# Side-chain substitutions in a minibinder against ribosomal protein uL10

The target is the large ribosomal subunit protein uL10 from Planctomycetota.

Target sequence: MSKALKKLIVEELVTDYRDKKNFVLVNFKGIDAQQTNVLKRDLSDKNINSRVVKNSLAAIAFEEIGISGLGKMLELPTVVATNEDDPVELAKTLKGYSEEISGFDIVGGCVDGELMSIEDIGTLASIPSREVVLTQIVFAINAPAVQLANVFNATANNLCQVLRAIKEKKSEV

Starting binder, the first reference: QREARKKIKLIRKIQKSLKELKELEKEIRELISQLARAMRRGRSREVSRLISKISSAMSKLASVAKTLITLVIKW

Structure prediction before any mutation:
Amino acid sequence: MSKALKKLIVEELVTDYRDKKNFVLVNFKGIDAQQTNVLKRDLSDKNINSRVVKNSLAAIAFEEIGISGLGKMLELPTVVATNEDDPVELAKTLKGYSEEISGFDIVGGCVDGELMSIEDIGTLASIPSREVVLTQIVFAINAPAVQLANVFNATANNLCQVLRAIKEKKSEV
Amino acid sequence: QREARKKIKLIRKIQKSLKELKELEKEIRELISQLARAMRRGRSREVSRLISKISSAMSKLASVAKTLITLVIKW
Repeated sequence: MSKALKKLIVEELVTDYRDKKNFVLVNFKGIDAQQTNVLKRDLSDKNINSRVVKNSLAAIAFEEIGISGLGKMLELPTVVATNEDDPVELAKTLKGYSEEISGFDIVGGCVDGELMSIEDIGTLASIPSREVVLTQIVFAINAPAVQLANVFNATANNLCQVLRAIKEKKSEV
Repeated sequence: QREARKKIKLIRKIQKSLKELKELEKEIRELISQLARAMRRGRSREVSRLISKISSAMSKLASVAKTLITLVIKW
């Protein structure tokens, strides 16, 4: 590859990634072209841009945009996945594919300029959305309260029935 | 930079607290089922004991829920 072509590729990567904050690095091994096309389409449908990169050129580009050290994670044929501003959804989607597809392995990434290990990406992937967490909190409080109220209402209704029977018997004279 | 590490720590705290919340909710629902049975059988000492256990466990649930809401607000 010519020196001039390498420079143009680096400039393109810098232009494309300058405004992105969230990157996940994925190795592709043993995945055929048909699977790759399906995966890229699925990712694009979820607003995830994915691109196969030459590791040396991607490392240069990441240094130019200020993400020092991310290039050290680039050891095998690597796909760079990014989205607008949702690192949790990015991590969840890619973790899901890594669990379903042999040879699709997360190696690390970057969130808000901070390098993230495989373990850190896994942590991001594990949390439900903020709305789901809030819903789970409400459910956890409300379900026992409703159950308890039902227990006491059943008791109160039984007592009311006994009192009505007593009153009815007294008035029969 | 350290802000991203704070976010990871916060997310891990949320996950731990959420697991604890779910475990407490399950425990309380089991105690309430036992209470319903004790009330049907007229076991008044067991009813009193279970009400005390449920009250204590619900206070703990409320405390964990408050902590978790605080963590989610920071998120």

All structures and binding outcomes here are computed predictions, not measurements.

## 1. Glu25→Ile

For the binder's Glu25→Ile variant, predicted affinity falls relative to the reference. Glu25, in the first helix, lies against target Ala140 and Pro144. Isoleucine might seem a better partner for these nonpolar residues, but the variant cannot be placed reliably on the target, so its contacts offer no explanation.

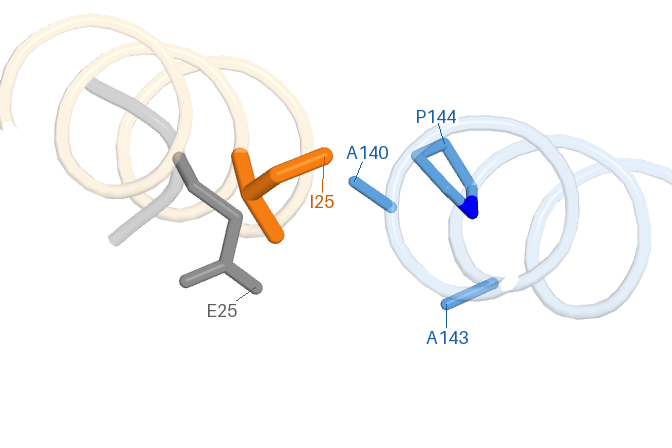
Glu25→Ile beside target Ala140 and Pro144, with the old side chain in gray, the new one in orange and target residues in blue. The close-ups each come from a single predicted structure, whose polar contacts are dashed; only those that persist from model to model count as bonds in the text.

## 2. Gln1→Tyr, Arg5→Met, Arg12→Gln, Leu18→Ser

Modelled engagement of the target by this variant wanes sharply. In the reference, binder Arg5 and Arg12 form salt bridges with target Asp120, while binder Leu18 rests on target Pro128 and Gln136. No dependable binding arrangement emerges for the variant. Removing charge pairing and nonpolar bulk together may be responsible, but their effects cannot be separated.

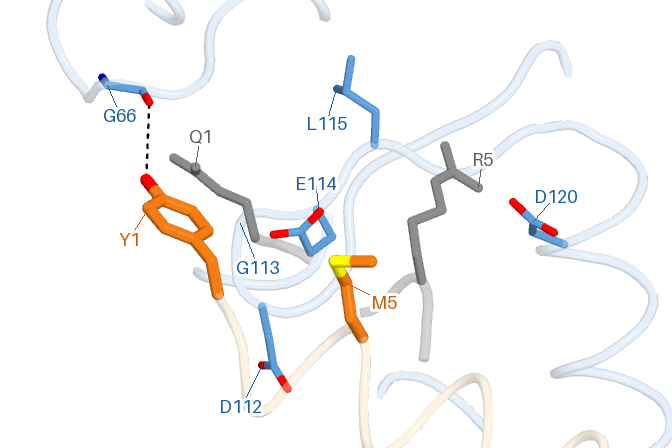
Gln1→Tyr and Arg5→Met near target Glu114 and Asp120.

## 3. Arg12→Tyr, Gln15→Glu, Arg29→Phe, Leu68→Glu

Once these substitutions are made, the predicted interaction is severely undermined. They replace the binder side chains that meet target Asp120, Thr123, Gln147 and Ile137, and the new contacts are uncertain. One plausible cost is at binder position 68, where a carboxylate replaces the leucine covering target Ile137. Burying a charge without a partner is generally unfavorable.

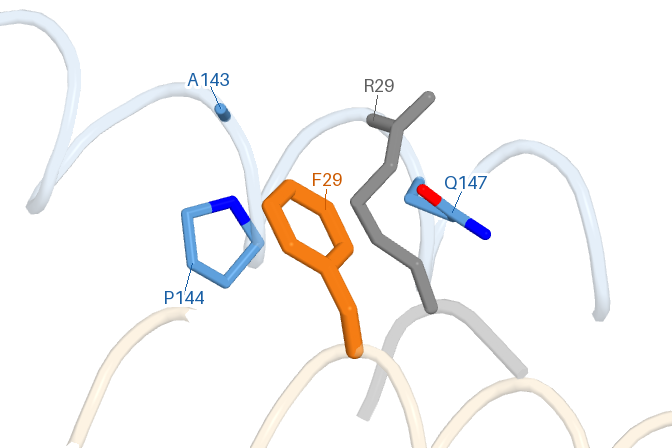
Arg29→Phe near target Ala143, Pro144 and Gln147.

## 4. Ile11→Phe, Arg29→Tyr, Ile32→Trp, Val72→Met

In this variant, the binder's computed hold on the target is weaker. Binder Ile11, Ile32 and Val72 originally fit against nonpolar target residues including Ile127, Leu148 and Leu134, respectively, and binder Arg29 meets target Gln147. Bulkier replacements could disturb that fit, although the modelled complex is too uncertain to show it. The starting design remains the reference.

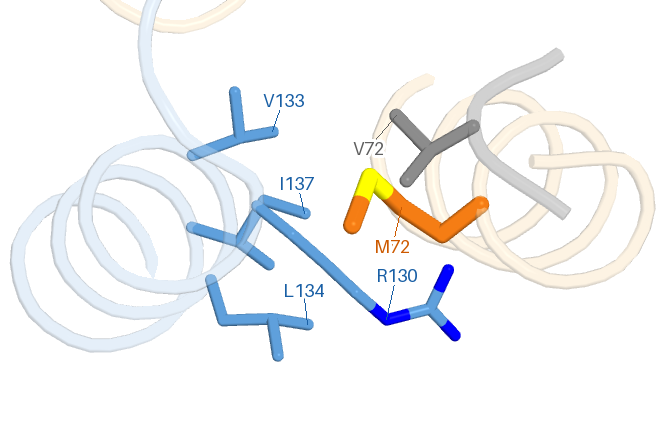
Val72→Met among target Arg130, Val133, Leu134 and Ile137.

## 5. Ala4→Gly

When Ala4→Gly is introduced into the reference, predicted binding improves. Binder Ala4, early in the first helix, presses against target Glu114, whereas glycine only grazes target Val111, Asp112, Glu114 and Met116. No firm new contact explains the gain, though losing the methyl group may let this end of the helix settle more comfortably. The variant becomes the reference.

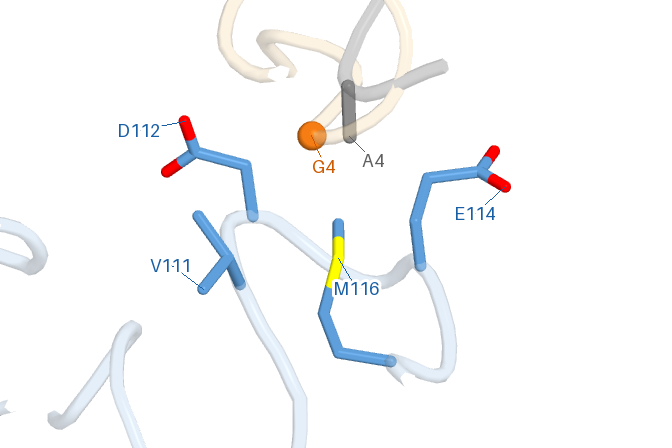
Ala4→Gly beside target Val111, Asp112, Glu114 and Met116.

## 6. Gln15→Leu, Arg29→His, Leu61→Ile

For this variant, predicted affinity rises. Binder position 15 trades a hydrogen bond to target Ser126 for packing against Ser126 and Ile127. Binder His29 keeps the backbone hydrogen bond to target Gln147 and adds hydrogen bonding to that residue, while Ile61, in the second helix, sits more firmly against target Ala140 and Ile141.

Elsewhere, binder Leu18 gains contact with target Val133, and binder Ser33 loses its hydrogen bond to target Gln147. Better nonpolar packing may explain the net gain, but no single substitution can be credited. All three are carried forward.

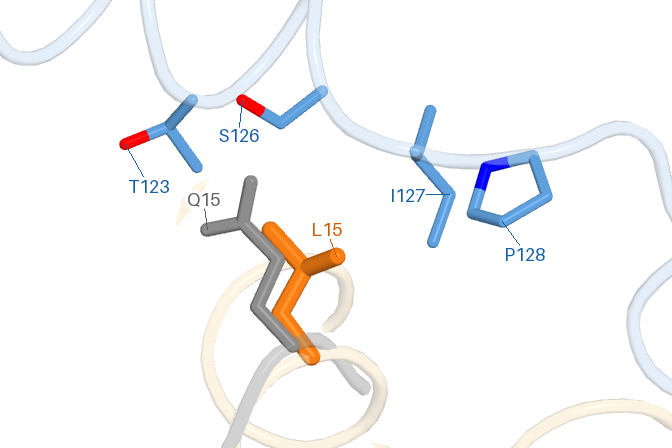
Gln15→Leu near target Thr123, Ser126 and Ile127.

## 7. Arg2→Gly, Ile11→Ala, Ser56→Thr, Val72→Leu

Modelled engagement of the target by this variant intensifies. Binder Gly2 and Arg5 gain backbone hydrogen bonds to Glu114 on a target strand, and the smaller Ala11 still reaches target Ile127. Binder Leu72 keeps valine's contacts with target Val133 and Leu134 and makes a backbone hydrogen bond to Arg130. Binder position 56 has no consistent contact before or after.

Binder Lys7 and Trp75 also reach target Pro87 and Val88, respectively, suggesting that the substitutions together reseat this end of the binder. The variant becomes the reference.

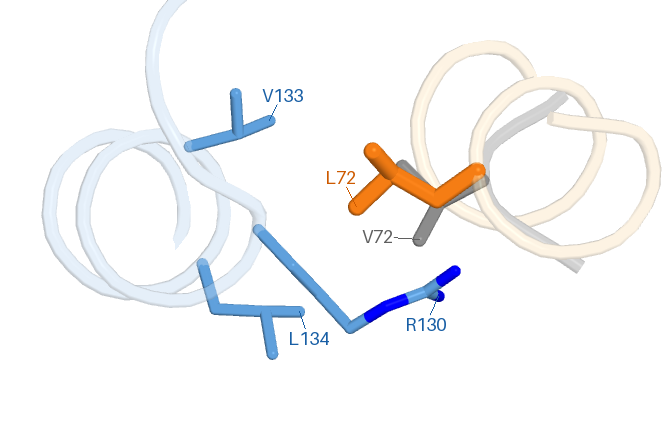
Val72→Leu beside target Arg130, Val133 and Leu134.

## 8. Glu25→Trp, Ser33→Tyr, Leu72→Gln

Once these substitutions are made, the predicted interaction is undermined. Binder Trp25 meets target Phe139, Ala143 and Pro144 instead of Ala140, while Tyr33 finds no lasting partner. Binder Gln72 loses the packing against target Leu134, and binder His29 loosens from target Gln147. The added aromatic surface apparently fails to repay these losses, and the reference is kept.

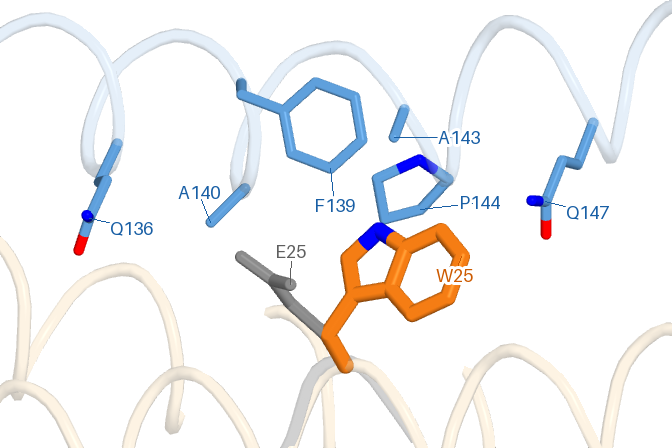
Glu25→Trp near target Phe139, Ala140, Ala143 and Pro144.

## 9. Arg12→Lys

In the Arg12→Lys variant, the binder's computed hold is essentially unchanged. Arginine forms a salt bridge with target Asp120, whereas lysine merely brushes target Thr123. This bridge may contribute little, as is common when water competes for charged groups, or retaining a positive charge nearby may suffice. The reference keeps Arg12.

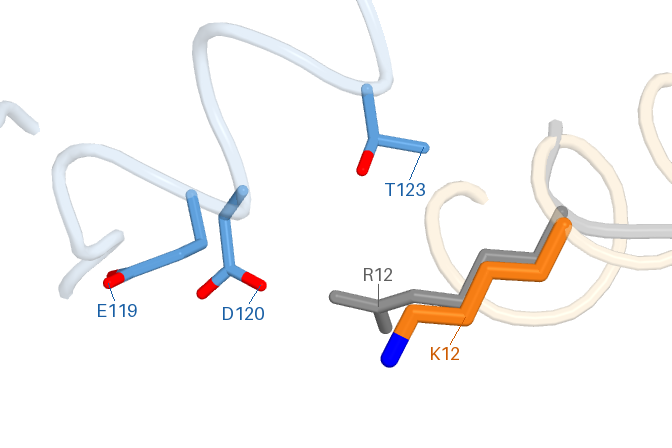
Arg12→Lys near target Glu119, Asp120 and Thr123.

## 10. Gly4→Trp, Leu68→Trp, Leu72→Val

When these substitutions enter the reference, predicted binding declines steeply. Tryptophan replaces both the binder glycine close to target Glu114 and the leucine resting on target Ile137, while position 72 reverts to valine. The variant has no reliable placement. Crowding is a reasonable inference, consistent with the preference for glycine over alanine at position 4.

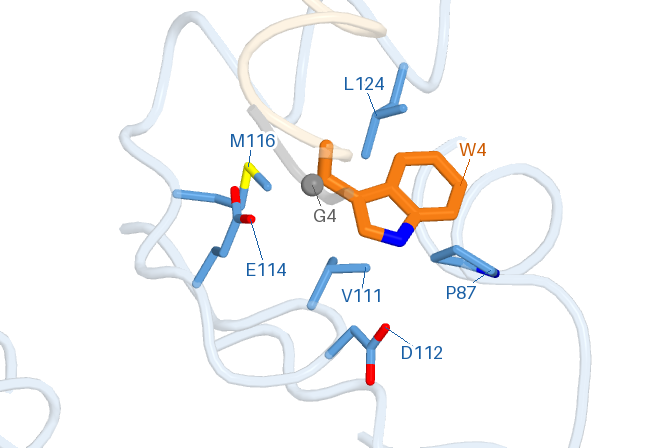
Gly4→Trp among target Val111, Asp112, Glu114 and Met116.

## 11. Ile73→Glu

For the Ile73→Glu variant, predicted affinity stays about level. Either side chain, near the end of the binder's second helix, only skims target Arg130. Binder Leu72 gains packing against that arginine, while binder Lys7 leaves target Pro87. Position 73 seems peripheral enough to accept a charge, but the substitution is not retained.

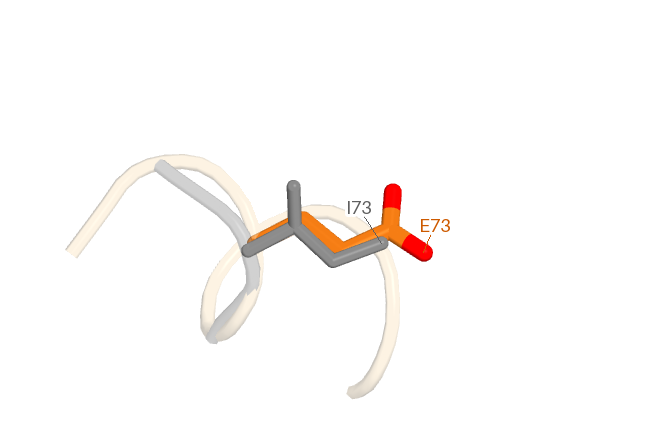
Ile73→Glu, with no target residue close enough to be drawn.

## 12. Ile69→Leu

Modelled engagement by the Ile69→Leu variant persists much as before. In the binder's second helix, leucine turns a glancing contact with target Ile137 into closer packing. The two isomers are similarly hydrophobic, which may be why the extra contact brings no clear benefit. Ile69 stays.

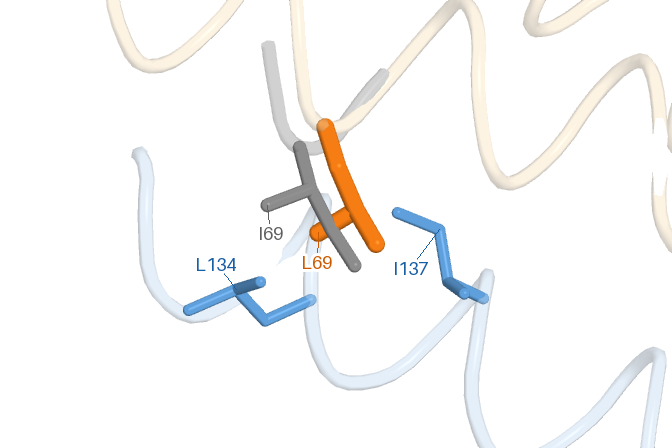
Ile69→Leu beside target Leu134 and Ile137.

## 13. Glu3→Arg, Ile8→Lys, Leu21→Glu

With these substitutions, the predicted interaction is greatly undermined. Binder Lys8 forms salt bridges with target Glu114 and Asp120 but gives up isoleucine's contact with Leu124. Binder Glu21 no longer covers target Ile137, and binder Arg3 approaches the like charge of target Lys21. The backbone hydrogen bonds to target Glu114 also disappear. New salt bridges appear to be poor compensation for these changes, and the variant is set aside.

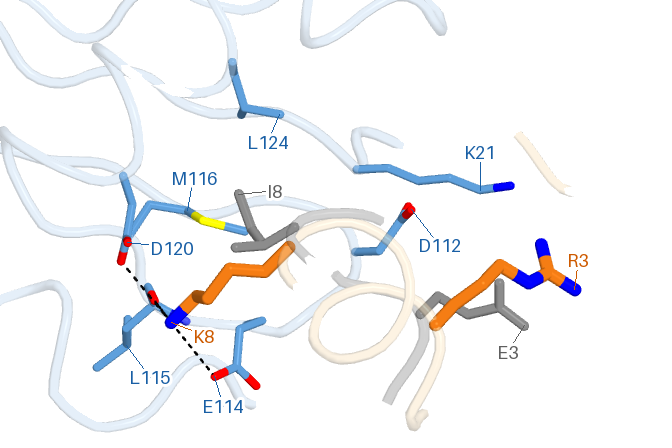
Ile8→Lys and Glu3→Arg near target Lys21, Glu114, Asp120 and Leu124.

## 14. Lys7→Phe

In the Lys7→Phe variant, the binder's computed hold is weaker. Phenylalanine keeps lysine's contact with target Pro87 and adds Val88 and Leu124, but binder Arg5 loses its backbone hydrogen bond to target Glu114. The ring may gain its packing by displacing the neighboring backbone, so more contact need not mean a better fit. Lys7 is kept.

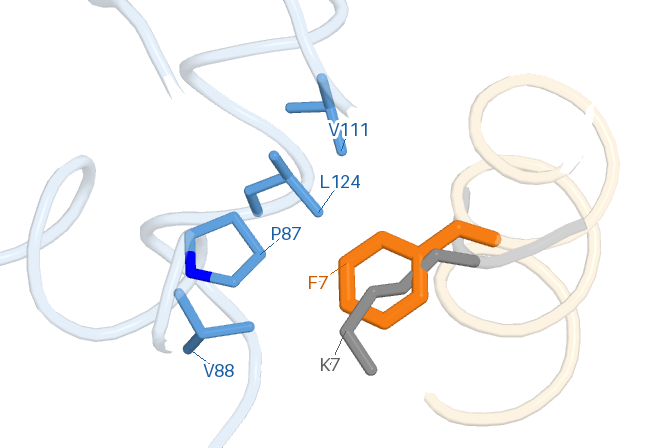
Lys7→Phe among target Pro87, Val88 and Leu124.

## 15. Gly2→Asn, Arg5→Gln, Leu15→Glu, Ala65→Glu

For this variant, predicted affinity falls far below that of the reference, which is retained. Binder positions 2 and 5 lose their backbone hydrogen bonds to target Glu114. Binder Glu15 scarcely reaches the target surface that leucine covers at Ser126 and Ile127, while Glu65 brings a charged side chain against target Ile137 and Ile141. Both lost bonding and charge on a nonpolar surface probably contribute.

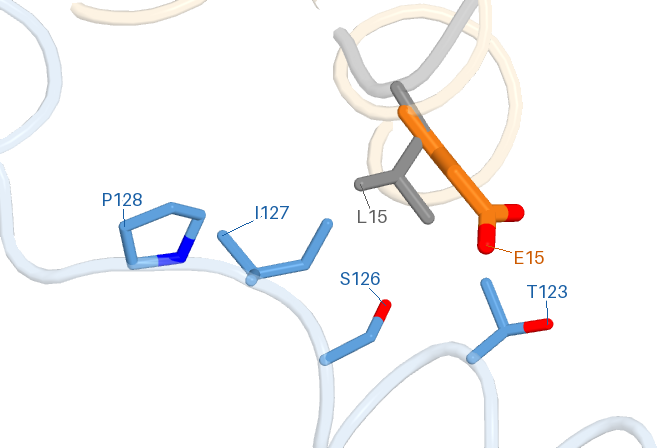
Leu15→Glu near target Thr123, Ser126 and Ile127.

## 16. Arg5→Ile, Ile8→Leu, Ile32→Asn, Leu72→Lys

Modelled engagement by this variant wanes sharply. Binder Leu8 preserves isoleucine's contacts, but Ile5 lacks the backbone hydrogen bond to target Glu114. Binder Asn32 hydrogen-bonds to target Gln147 while losing Pro144 and Leu148, and binder Lys72 bonds to the backbone of target Pro128 while losing Leu134. Exchanging hydrophobic packing for polar contacts again seems costly. None of the substitutions is kept.

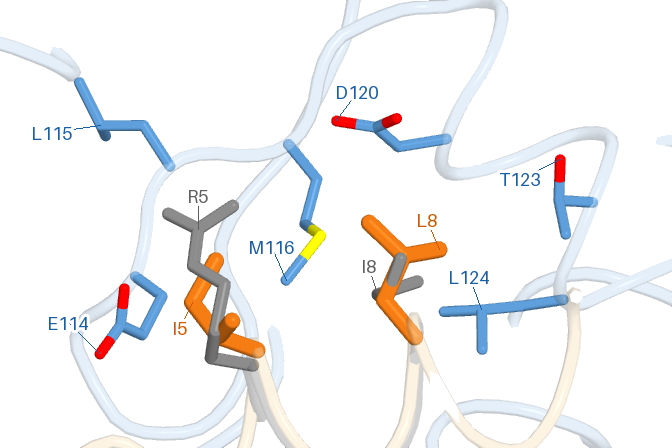
Ile8→Leu and Arg5→Ile near target Glu114, Met116, Asp120 and Leu124.

## 17. His29→Gln

When His29→Gln is introduced, predicted binding holds roughly steady. Binder His29 packs against and hydrogen-bonds to target Gln147, which glutamine hardly contacts. These interactions therefore look dispensable, making their loss an unlikely main cause of the declines in variants 8 and 16. The reference keeps His29.

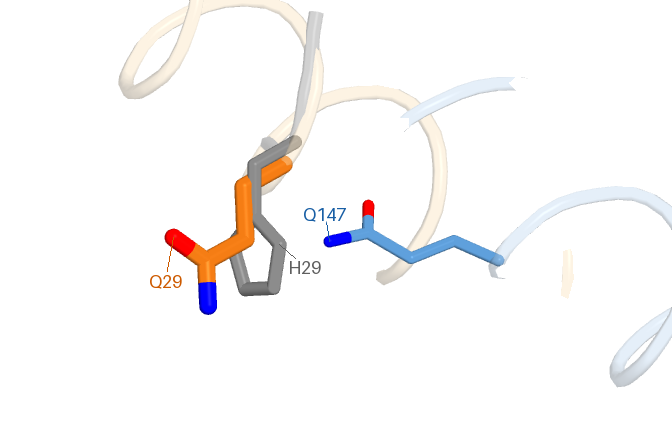
His29→Gln beside target Gln147.

## 18. Glu3→Met, Ala11→Gly, Leu18→Gly, Leu21→Ser

For this variant, predicted affinity falls steeply. Binder Met3 still meets target Asp112, but the other substitutions strip away packing against target Ile127, Pro128, Val133, Ile137 and Ala140. Contacts gained elsewhere, such as binder Met58 with target Leu148, apparently cannot compensate. Glycines in the body of the first helix may also destabilize it.

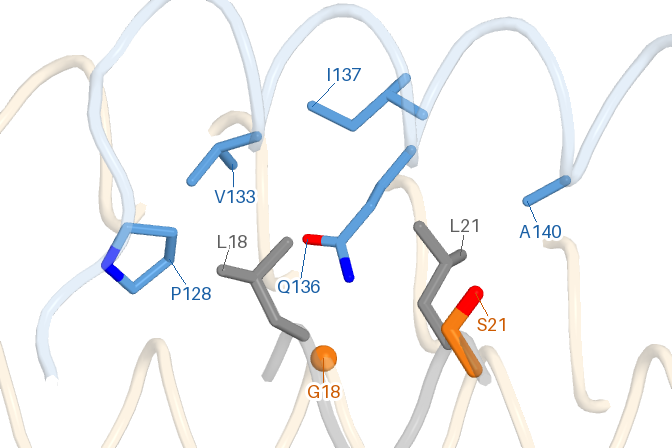
Leu21→Ser and Leu18→Gly near target Pro128, Val133, Ile137 and Ala140.

## What the target wants from a binder

The best design overall is variant 7, predicted to bind far better than the starting design. It carries Arg2→Gly, Ala4→Gly, Ile11→Ala, Gln15→Leu, Arg29→His, Ser56→Thr, Leu61→Ile and Val72→Leu.

Final binder: QGEGRKKIKLARKILKSLKELKELEKEIHELISQLARAMRRGRSREVSRLISKISTAMSKIASVAKTLITLLIKW

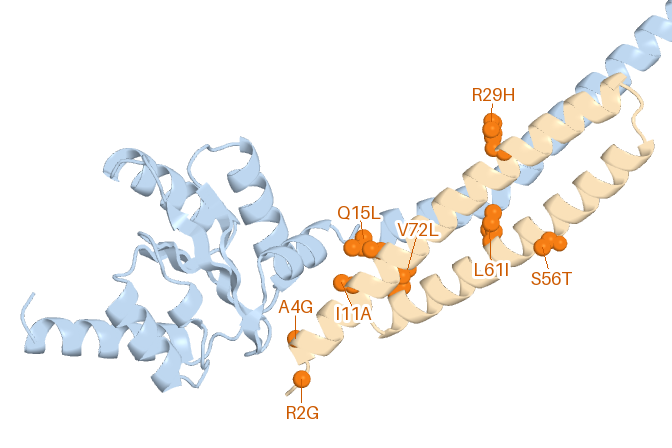
The final complex, with the target in pale blue, the binder in pale orange and side chains that differ from the start as orange spheres.

The predictions favor a long aliphatic binder face. In the first helix, Ile8 covers target Met116 and Leu124, Ile14 and Leu15 meet target Ile127, and Leu18 and Leu21 cover target Pro128, Val133, Ile137 and Ala140. Binder Ile28, Ile32, Ala36 and Met39 continue along the target from Pro144 to Thr155. From the second helix, Met58, Ile61, Leu68 and Leu72 meet target Pro144, Ala140, Ile137 and Leu134, respectively. Most evidence comes from combined substitutions, so it supports this face more firmly than any one residue.

Near the binder's amino terminus, the predictions favor glycine at position 4 and a backbone able to hydrogen-bond to target Glu114 from positions 2 and 5. Alanine suffices at position 11, and binder Lys12, Gln29, Leu69 and Glu73 are each tolerated.

The predictions disfavor aromatic bulk at binder positions 4 and 7, and hydrophobic replacements for Glu25. Above all, they disfavor variants that put charged, polar or very small residues in place of the binder's interfacial leucines and isoleucines, even when new salt bridges or hydrogen bonds form.